# Fitting an antibody to a STAS/SEC14 domain protein

An arginine near the end of a helix anchors this site on a STAS/SEC14 domain-containing protein from Hymenobacter. The starting antibody Fv surrounded it with acidic side chains. Every structure and outcome here came from a prediction model, and none was measured in the lab.

Target sequence: MLLNVNTDPKDNSTCTLLYNEDEQWLTTVWKGYVDPLEAREGAEAYLLYAVQQPCALLLNDNSGLRGPWFDSLDWLNDVWAPQARRMGLRYVAHIIQADRHDDTISSHPLQQLPFELQIFREVEEAKQWLRQCRRQTT

Starting design: VH: EVKLLESGGGLVQPGGSQKLSCAASGFTFSDYILSWVRQAPGKGLEWIGEIFPDDDSTNYTPSLKDKFIISRDNAKNTLYLQMSKVRSEDTALYYCARENGAPLLYWGQGTTLTVSS VL: DIVMTQAAFSNPVTLGTSASISCRSSKSLSLATKIDLLYWYLQKPGQSPQLLIYQNKILASGVPDRFSSSGSGTDFTLRISRVEAEDVGVYYCAQGLRDPFTFGGGTKLEIK

Numbering runs sequentially along each chain. Antibody residues are marked VH or VL, and unmarked residues are the target's. That arginine was Arg86, and the VH loops also met Arg85 and Arg90. The VL loops lay against helical residues including Glu44, Leu48, Asp78, Val79 and Gln83. Each variant was compared with the parent sequence, the best design up to that point.

## 1. VH Ile33 and VL Ile35

The first variant changed VH isoleucine 33 to arginine and VL isoleucine 35 to threonine. These CDR-H1 and CDR-L1 residues had rested against Arg86 and Leu48, respectively.

The pair was predicted to be harmless but no improvement, so the parent stayed. Both new residues kept those contacts, although VH Arg33 put a positive charge beside Arg86. VH Glu99 lost its salt bridge there, and VL Gly96 its hydrogen bond to Gln83. New contacts from VH Ser57 to Arg85 and VL Ala32 to Glu41 may have compensated.

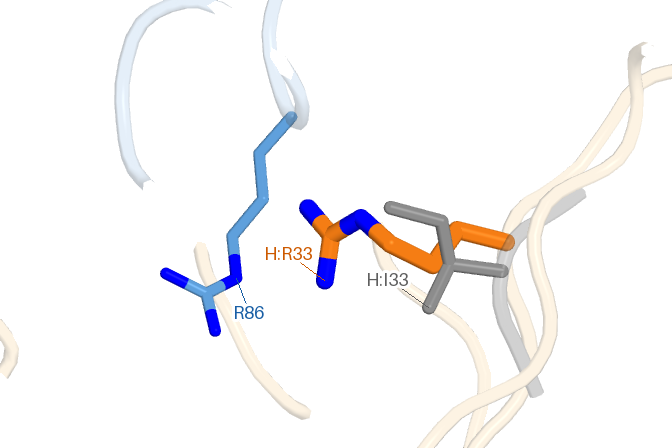
VH isoleucine 33 to arginine beside Arg86, with the old side chain gray, the new one orange and the target blue. Here and below, any dashes link polar atoms that lie close in one sampled model; the text counts only contacts that most of the models share.

## 2. VH Asp54

In CDR-H2, VH aspartate 54 to glycine removed a side chain that formed salt bridges with Arg85 and Arg90.

Computed binding went down, and the model could not place the antibody reliably. Losing a negative charge beside these arginines was the likely cause.

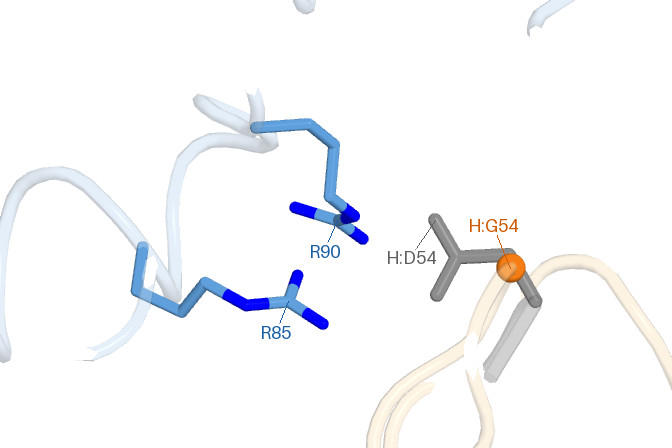
VH aspartate 54 to glycine, with Arg85 and Arg90.

## 3. VH Asp54

VH aspartate 54 to isoleucine put a branched hydrocarbon in place of the same partner of Arg85 and Arg90.

Predicted affinity decreased sharply, and the binding position was uncertain. Bulk apparently could not stand in for charge.

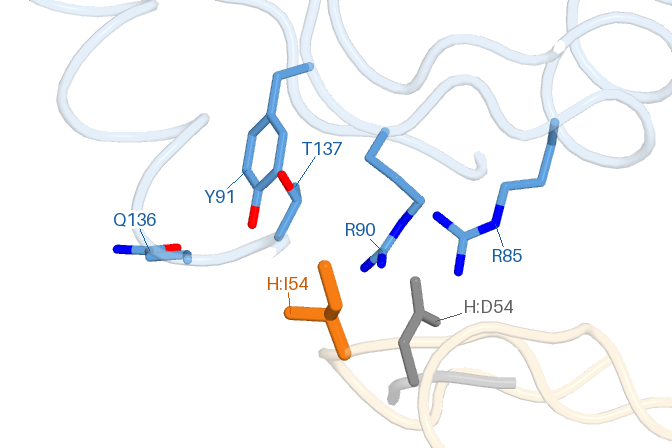
VH aspartate 54 to isoleucine, with Arg85, Arg90, Tyr91, Gln136 and Thr137.

## 4. VH Ile33 and Asn59

This variant combined VH isoleucine 33 to leucine with VH asparagine 59 to aspartate. The isoleucine had leaned on Arg86, which the CDR-H2 asparagine only grazed.

The calculation strongly disfavored the pair and settled on no dependable complex. Both changes looked mild, and the contacts offered no explanation.

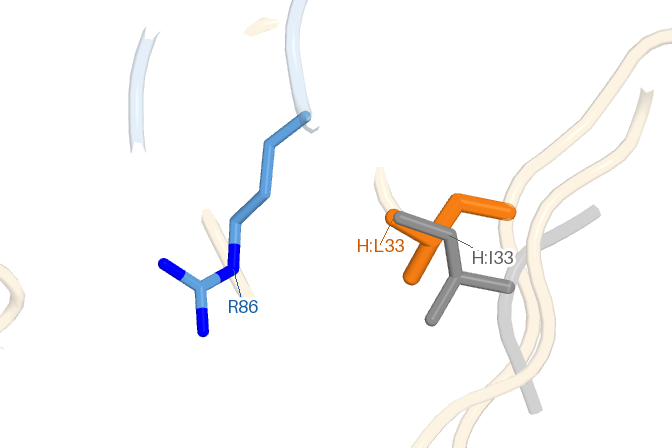
VH isoleucine 33 to leucine, next to Arg86.

## 5. VH Glu50 and Asn59

VH glutamate 50 to aspartate shortened a CDR-H2 side chain that made a salt bridge with Arg86. VH asparagine 59 to serine trimmed a marginal neighbor of that arginine.

Together they were predicted to be very harmful, leaving the antibody's placement in doubt. Shorter side chains may have enclosed Arg86 less well, but their separate effects were unknown.

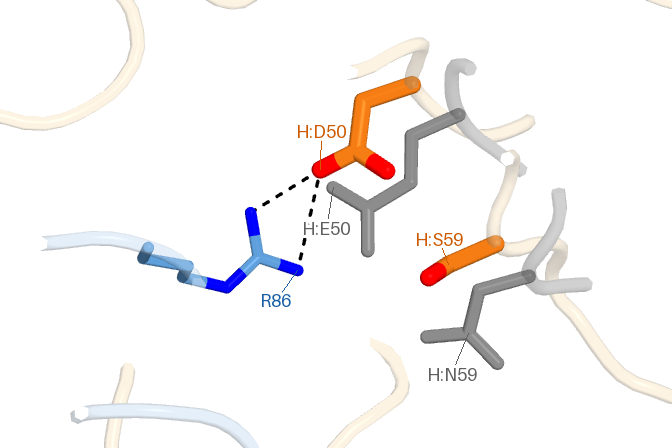
VH glutamate 50 to aspartate and VH asparagine 59 to serine, around Arg86.

## 6. VH Gly101 and VL Arg98

VH glycine 101 to asparagine altered a CDR-H3 position without lasting target contact. It came with VL arginine 98 to methionine in CDR-L3, where the arginine had paired with Asp78 and lain against Val79.

Predicted affinity increased, and this variant became the parent. VL Met98 packed against both Asp78 and Val79, while VH Asn101 made no consistent contact. Nonpolar packing may have been worth more than the salt bridge, though the asparagine could also have helped by shaping its loop.

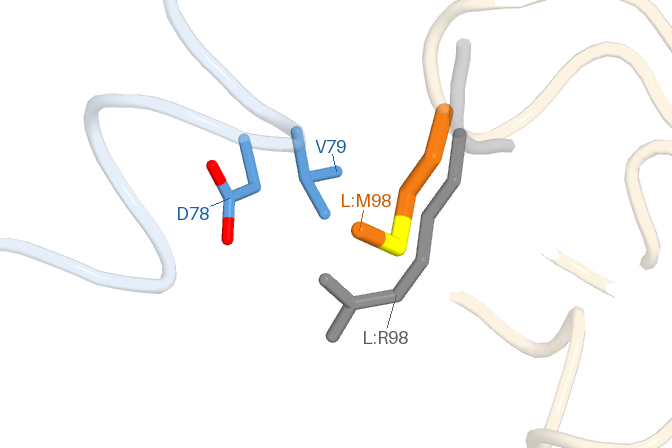
VL arginine 98 to methionine, with Asp78 and Val79.

## 7. VH Glu50 and Asp54

Next came VH glutamate 50 to methionine and VH aspartate 54 to leucine. Between them, the original acids had formed salt bridges with Arg85, Arg86 and Arg90.

Computed binding fell steeply, and no trustworthy arrangement emerged. Hydrophobic side chains probably left the arginines short of charge partners.

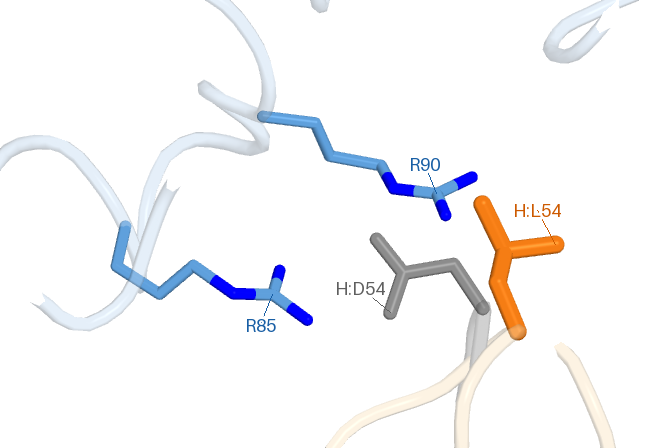
VH aspartate 54 to leucine, with Arg85 and Arg90.

## 8. VH Glu50 and Phe52

VH glutamate 50 to aspartate, at the salt bridge to Arg86, was now paired with VH phenylalanine 52 to tyrosine. The phenylalanine ring had lain against Arg85 and Arg86.

The combination was computed to be unfavorable. Both the salt bridge and the ring contacts survived, so the cause was unclear. The shorter acid or the added hydroxyl might have strained the fit.

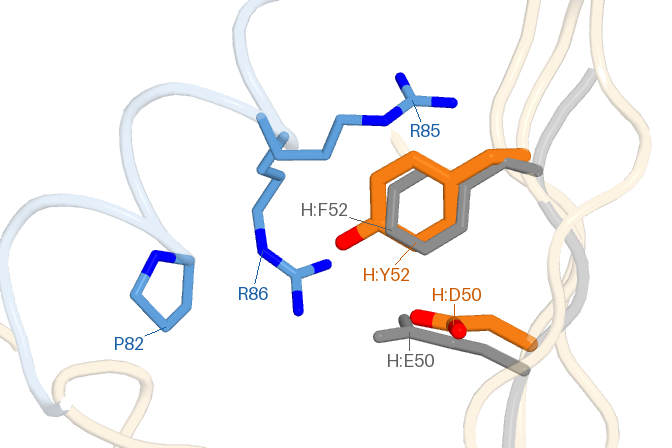
VH phenylalanine 52 to tyrosine and VH glutamate 50 to aspartate, with Pro82, Arg85 and Arg86.

## 9. VL Gly96

VL glycine 96 to proline changed a CDR-L3 residue whose backbone made a hydrogen bond to Gln83.

The calculation disfavored it, although that bond remained. Proline permits far fewer backbone shapes than glycine, so loop strain was a plausible cost.

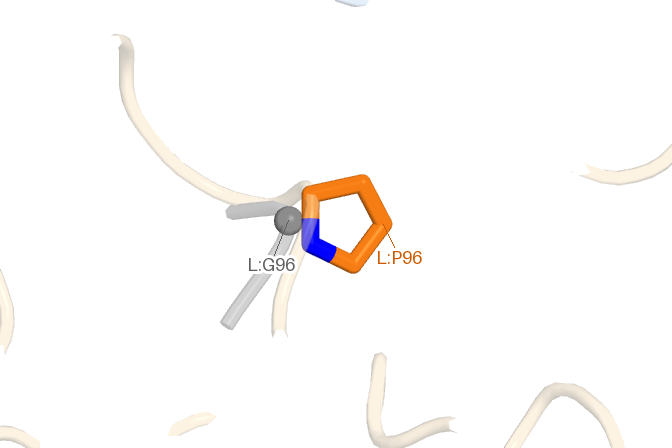
VL glycine 96 to proline, with no target residue near enough to be drawn.

## 10. VH Asp55

VH aspartate 55 to leucine replaced another CDR-H2 acid, which in this parent formed salt bridges with Arg85 and Arg90.

The substitution was predicted to be severely harmful, and the docking became unreliable. Leucine is similar in size but uncharged, which suggested that the acid mattered even with VH Asp54 next door.

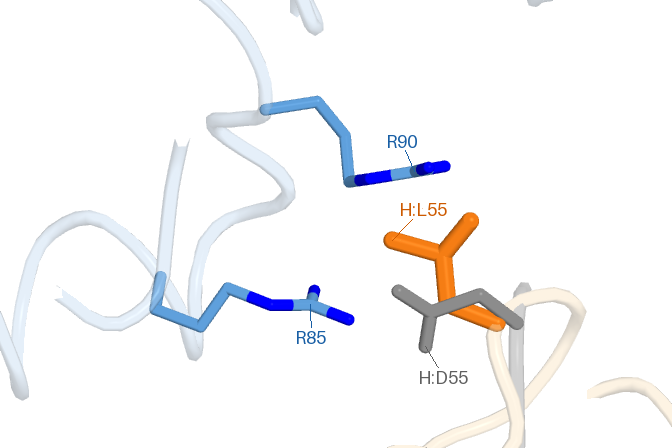
VH aspartate 55 to leucine near Arg85 and Arg90, with the variant laid onto the earlier design's pose.

## 11. VH Asp54

VH aspartate 54 to glutamate lengthened the acid that paired with Arg85 and Arg90.

Predicted affinity was essentially unchanged, and the parent was retained. VH Glu54 lost the salt bridges and merely brushed Arg90. Since glycine and isoleucine had fared worse, a nearby negative charge may have mattered more than exact pairing.

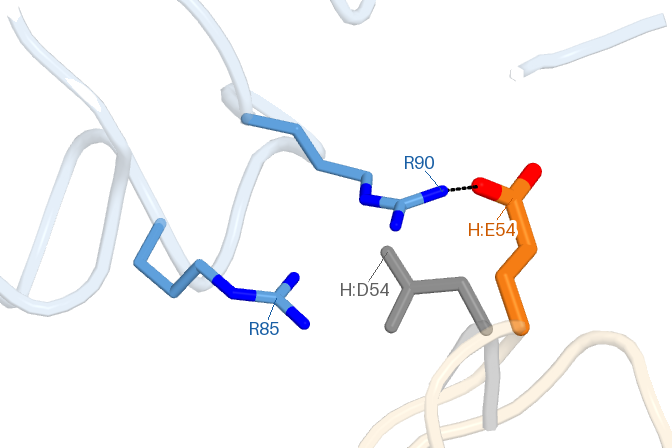
VH aspartate 54 to glutamate, with Arg85 and Arg90.

## 12. VL Thr33

In CDR-L1, VL threonine 33 to proline replaced a residue that sat against Leu48.

Computed binding went up, making this the new parent. The proline only skimmed Glu44. VL Leu31 shifted its contact from Glu44 to Leu47, and VL Ala32 lost its backbone hydrogen bond to Glu44. Proline may have held the loop in a shape that favored leucine-to-leucine packing.

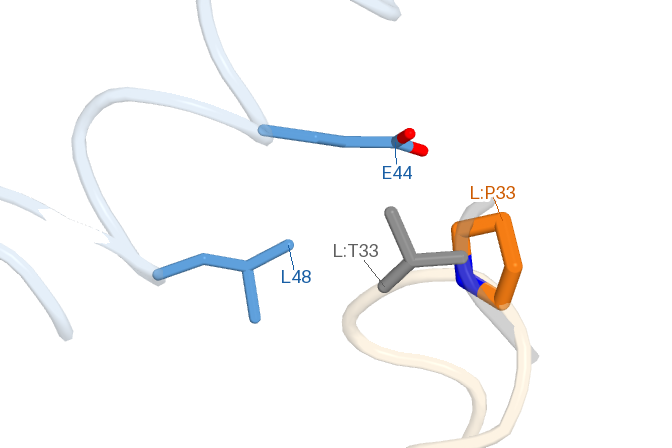
VL threonine 33 to proline, with Glu44 and Leu48.

## 13. VL Ile35 and Leu37

VL isoleucine 35 to proline and VL leucine 37 to tryptophan changed CDR-L1 residues that lightly touched Leu48 and Gln83, respectively.

This pair was computed to be highly unfavorable. Yet both new residues packed more fully against those partners, while VH Ile33 gained contact with Arg86 and VL Leu31 with Glu44. The contacts did not account for the loss, though another proline or the bulky ring could have distorted the loop.

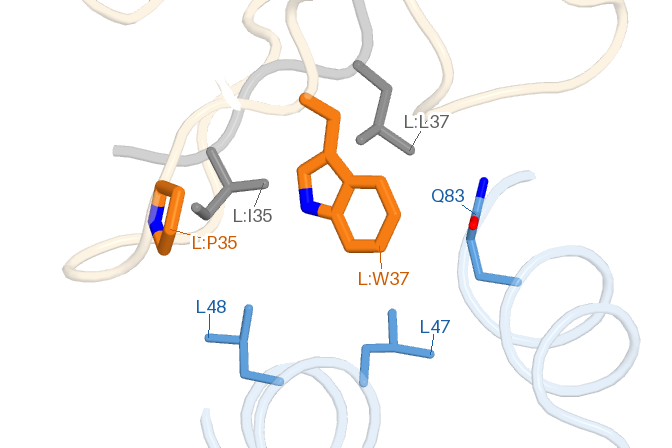
VL leucine 37 to tryptophan and VL isoleucine 35 to proline, with Leu47, Leu48 and Gln83.

## 14. VH Leu105, VL Ile35 and VL Asp99

This variant joined VH leucine 105 to aspartate, VL isoleucine 35 to methionine and VL aspartate 99 to asparagine. The CDR-H3 leucine had no regular target contact, the isoleucine just reached Leu48, and the CDR-L3 aspartate formed a salt bridge with Arg86.

The set was predicted to be helpful and was carried forward. VL Met35 packed against Leu48, VL Asn99 only grazed Pro82 and Arg86, and VH Asp105 made no steady contact. VH Asp55 stopped packing against Arg90, and VH Ser57 lost a hydrogen bond to Arg85. Methionine's longer reach may have outweighed these losses, but no substitution was tested alone.

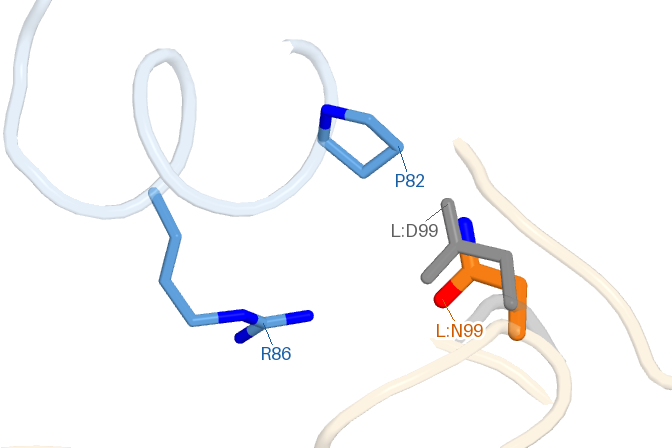
VL aspartate 99 to asparagine, with Pro82 and Arg86.

## 15. VH Phe52 and VL Ala32

VH phenylalanine 52 to glutamate removed the ring lying against Arg85 and Arg86. VL alanine 32 to serine added a hydroxyl to a residue nestled against Glu44 and Leu48.

Predicted affinity dropped heavily, with no convincing placement of the antibody. Both substitutions made packing residues polar, and another acid may have been a poor replacement for a flat ring against the arginines.

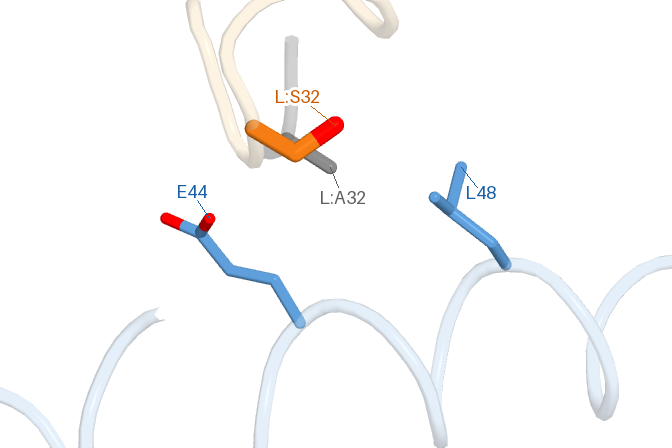
VL alanine 32 to serine, with Glu44 and Leu48.

## 16. VH Asp54, VH Glu99 and VL Leu31

VH aspartate 54 to glutamate was combined with VH glutamate 99 to glutamine and VL leucine 31 to isoleucine. The aspartate had paired with Arg85 and Arg90, the CDR-H3 glutamate with Arg86, and the leucine had touched Leu47 and Gln83.

The calculation heavily disfavored this variant. VH Glu54 kept a salt bridge only with Arg85, VH Gln99 scarcely reached Arg86, and VL Ile31 held Leu47 but lost Gln83. VL Asn99 gained a hydrogen bond to Arg86. Because VH Glu54 alone had been tolerated in an earlier parent, suspicion fell on the other substitutions, particularly the lost charge beside Arg86.

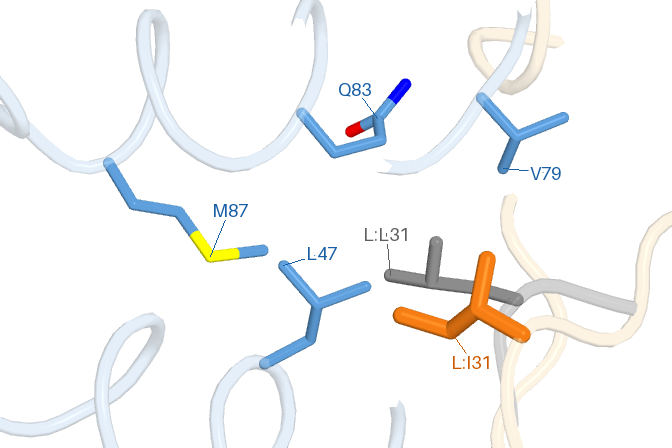
VL leucine 31 to isoleucine, with Leu47, Val79, Gln83 and Met87.

## What this target wants

Variant 14 was the best overall, with a confidently modelled interface and far better predicted binding than the start. It carried VH Asn101 and Asp105, plus VL Pro33, Met35, Met98 and Asn99.

Final design: VH: EVKLLESGGGLVQPGGSQKLSCAASGFTFSDYILSWVRQAPGKGLEWIGEIFPDDDSTNYTPSLKDKFIISRDNAKNTLYLQMSKVRSEDTALYYCARENNAPLDYWGQGTTLTVSS VL: DIVMTQAAFSNPVTLGTSASISCRSSKSLSLAPKMDLLYWYLQKPGQSPQLLIYQNKILASGVPDRFSSSGSGTDFTLRISRVEAEDVGVYYCAQGLMNPFTFGGGTKLEIK

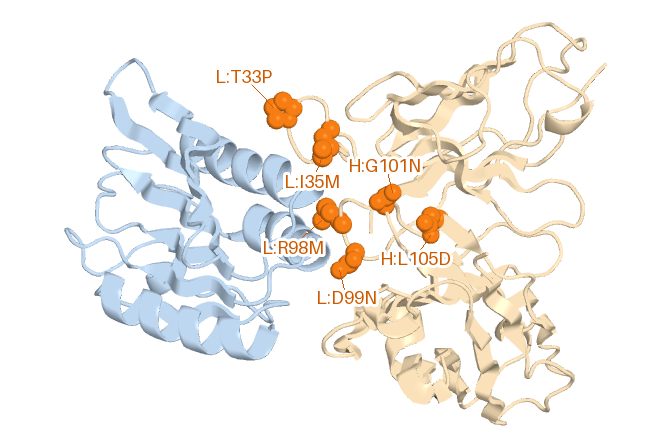
The final complex, with the target pale blue, the antibody pale orange and the side chains that differ from the start as orange spheres.

At the arginines, the predictions favored VH acids: Asp54 and Asp55 for Arg85 and Arg90, and Glu50 and Glu99 for Arg86. VH Ile33 and the ring of VH Phe52 supplied packing. The evidence for charge was clearest at VH 54 and 55, which were changed singly.

Along the helices, the predictions favored mostly nonpolar VL side chains: Leu31 at Leu47, Ala32 and Met35 at Leu48, Leu37 at Gln83, and Leu97 and Met98 at Val79. Proline suited VL 33, while VL 96 did better as glycine, with its backbone bonded to Gln83. The starting salt bridges from VL 98 and 99 could be given up, at least alongside other substitutions.

The calculations argued against neutralizing the VH acids, putting proline at VL 96, or assuming that more contacts mean tighter binding. Variants that shortened VH Glu50 or replaced VH Phe52 also fared poorly, though always with a second change present.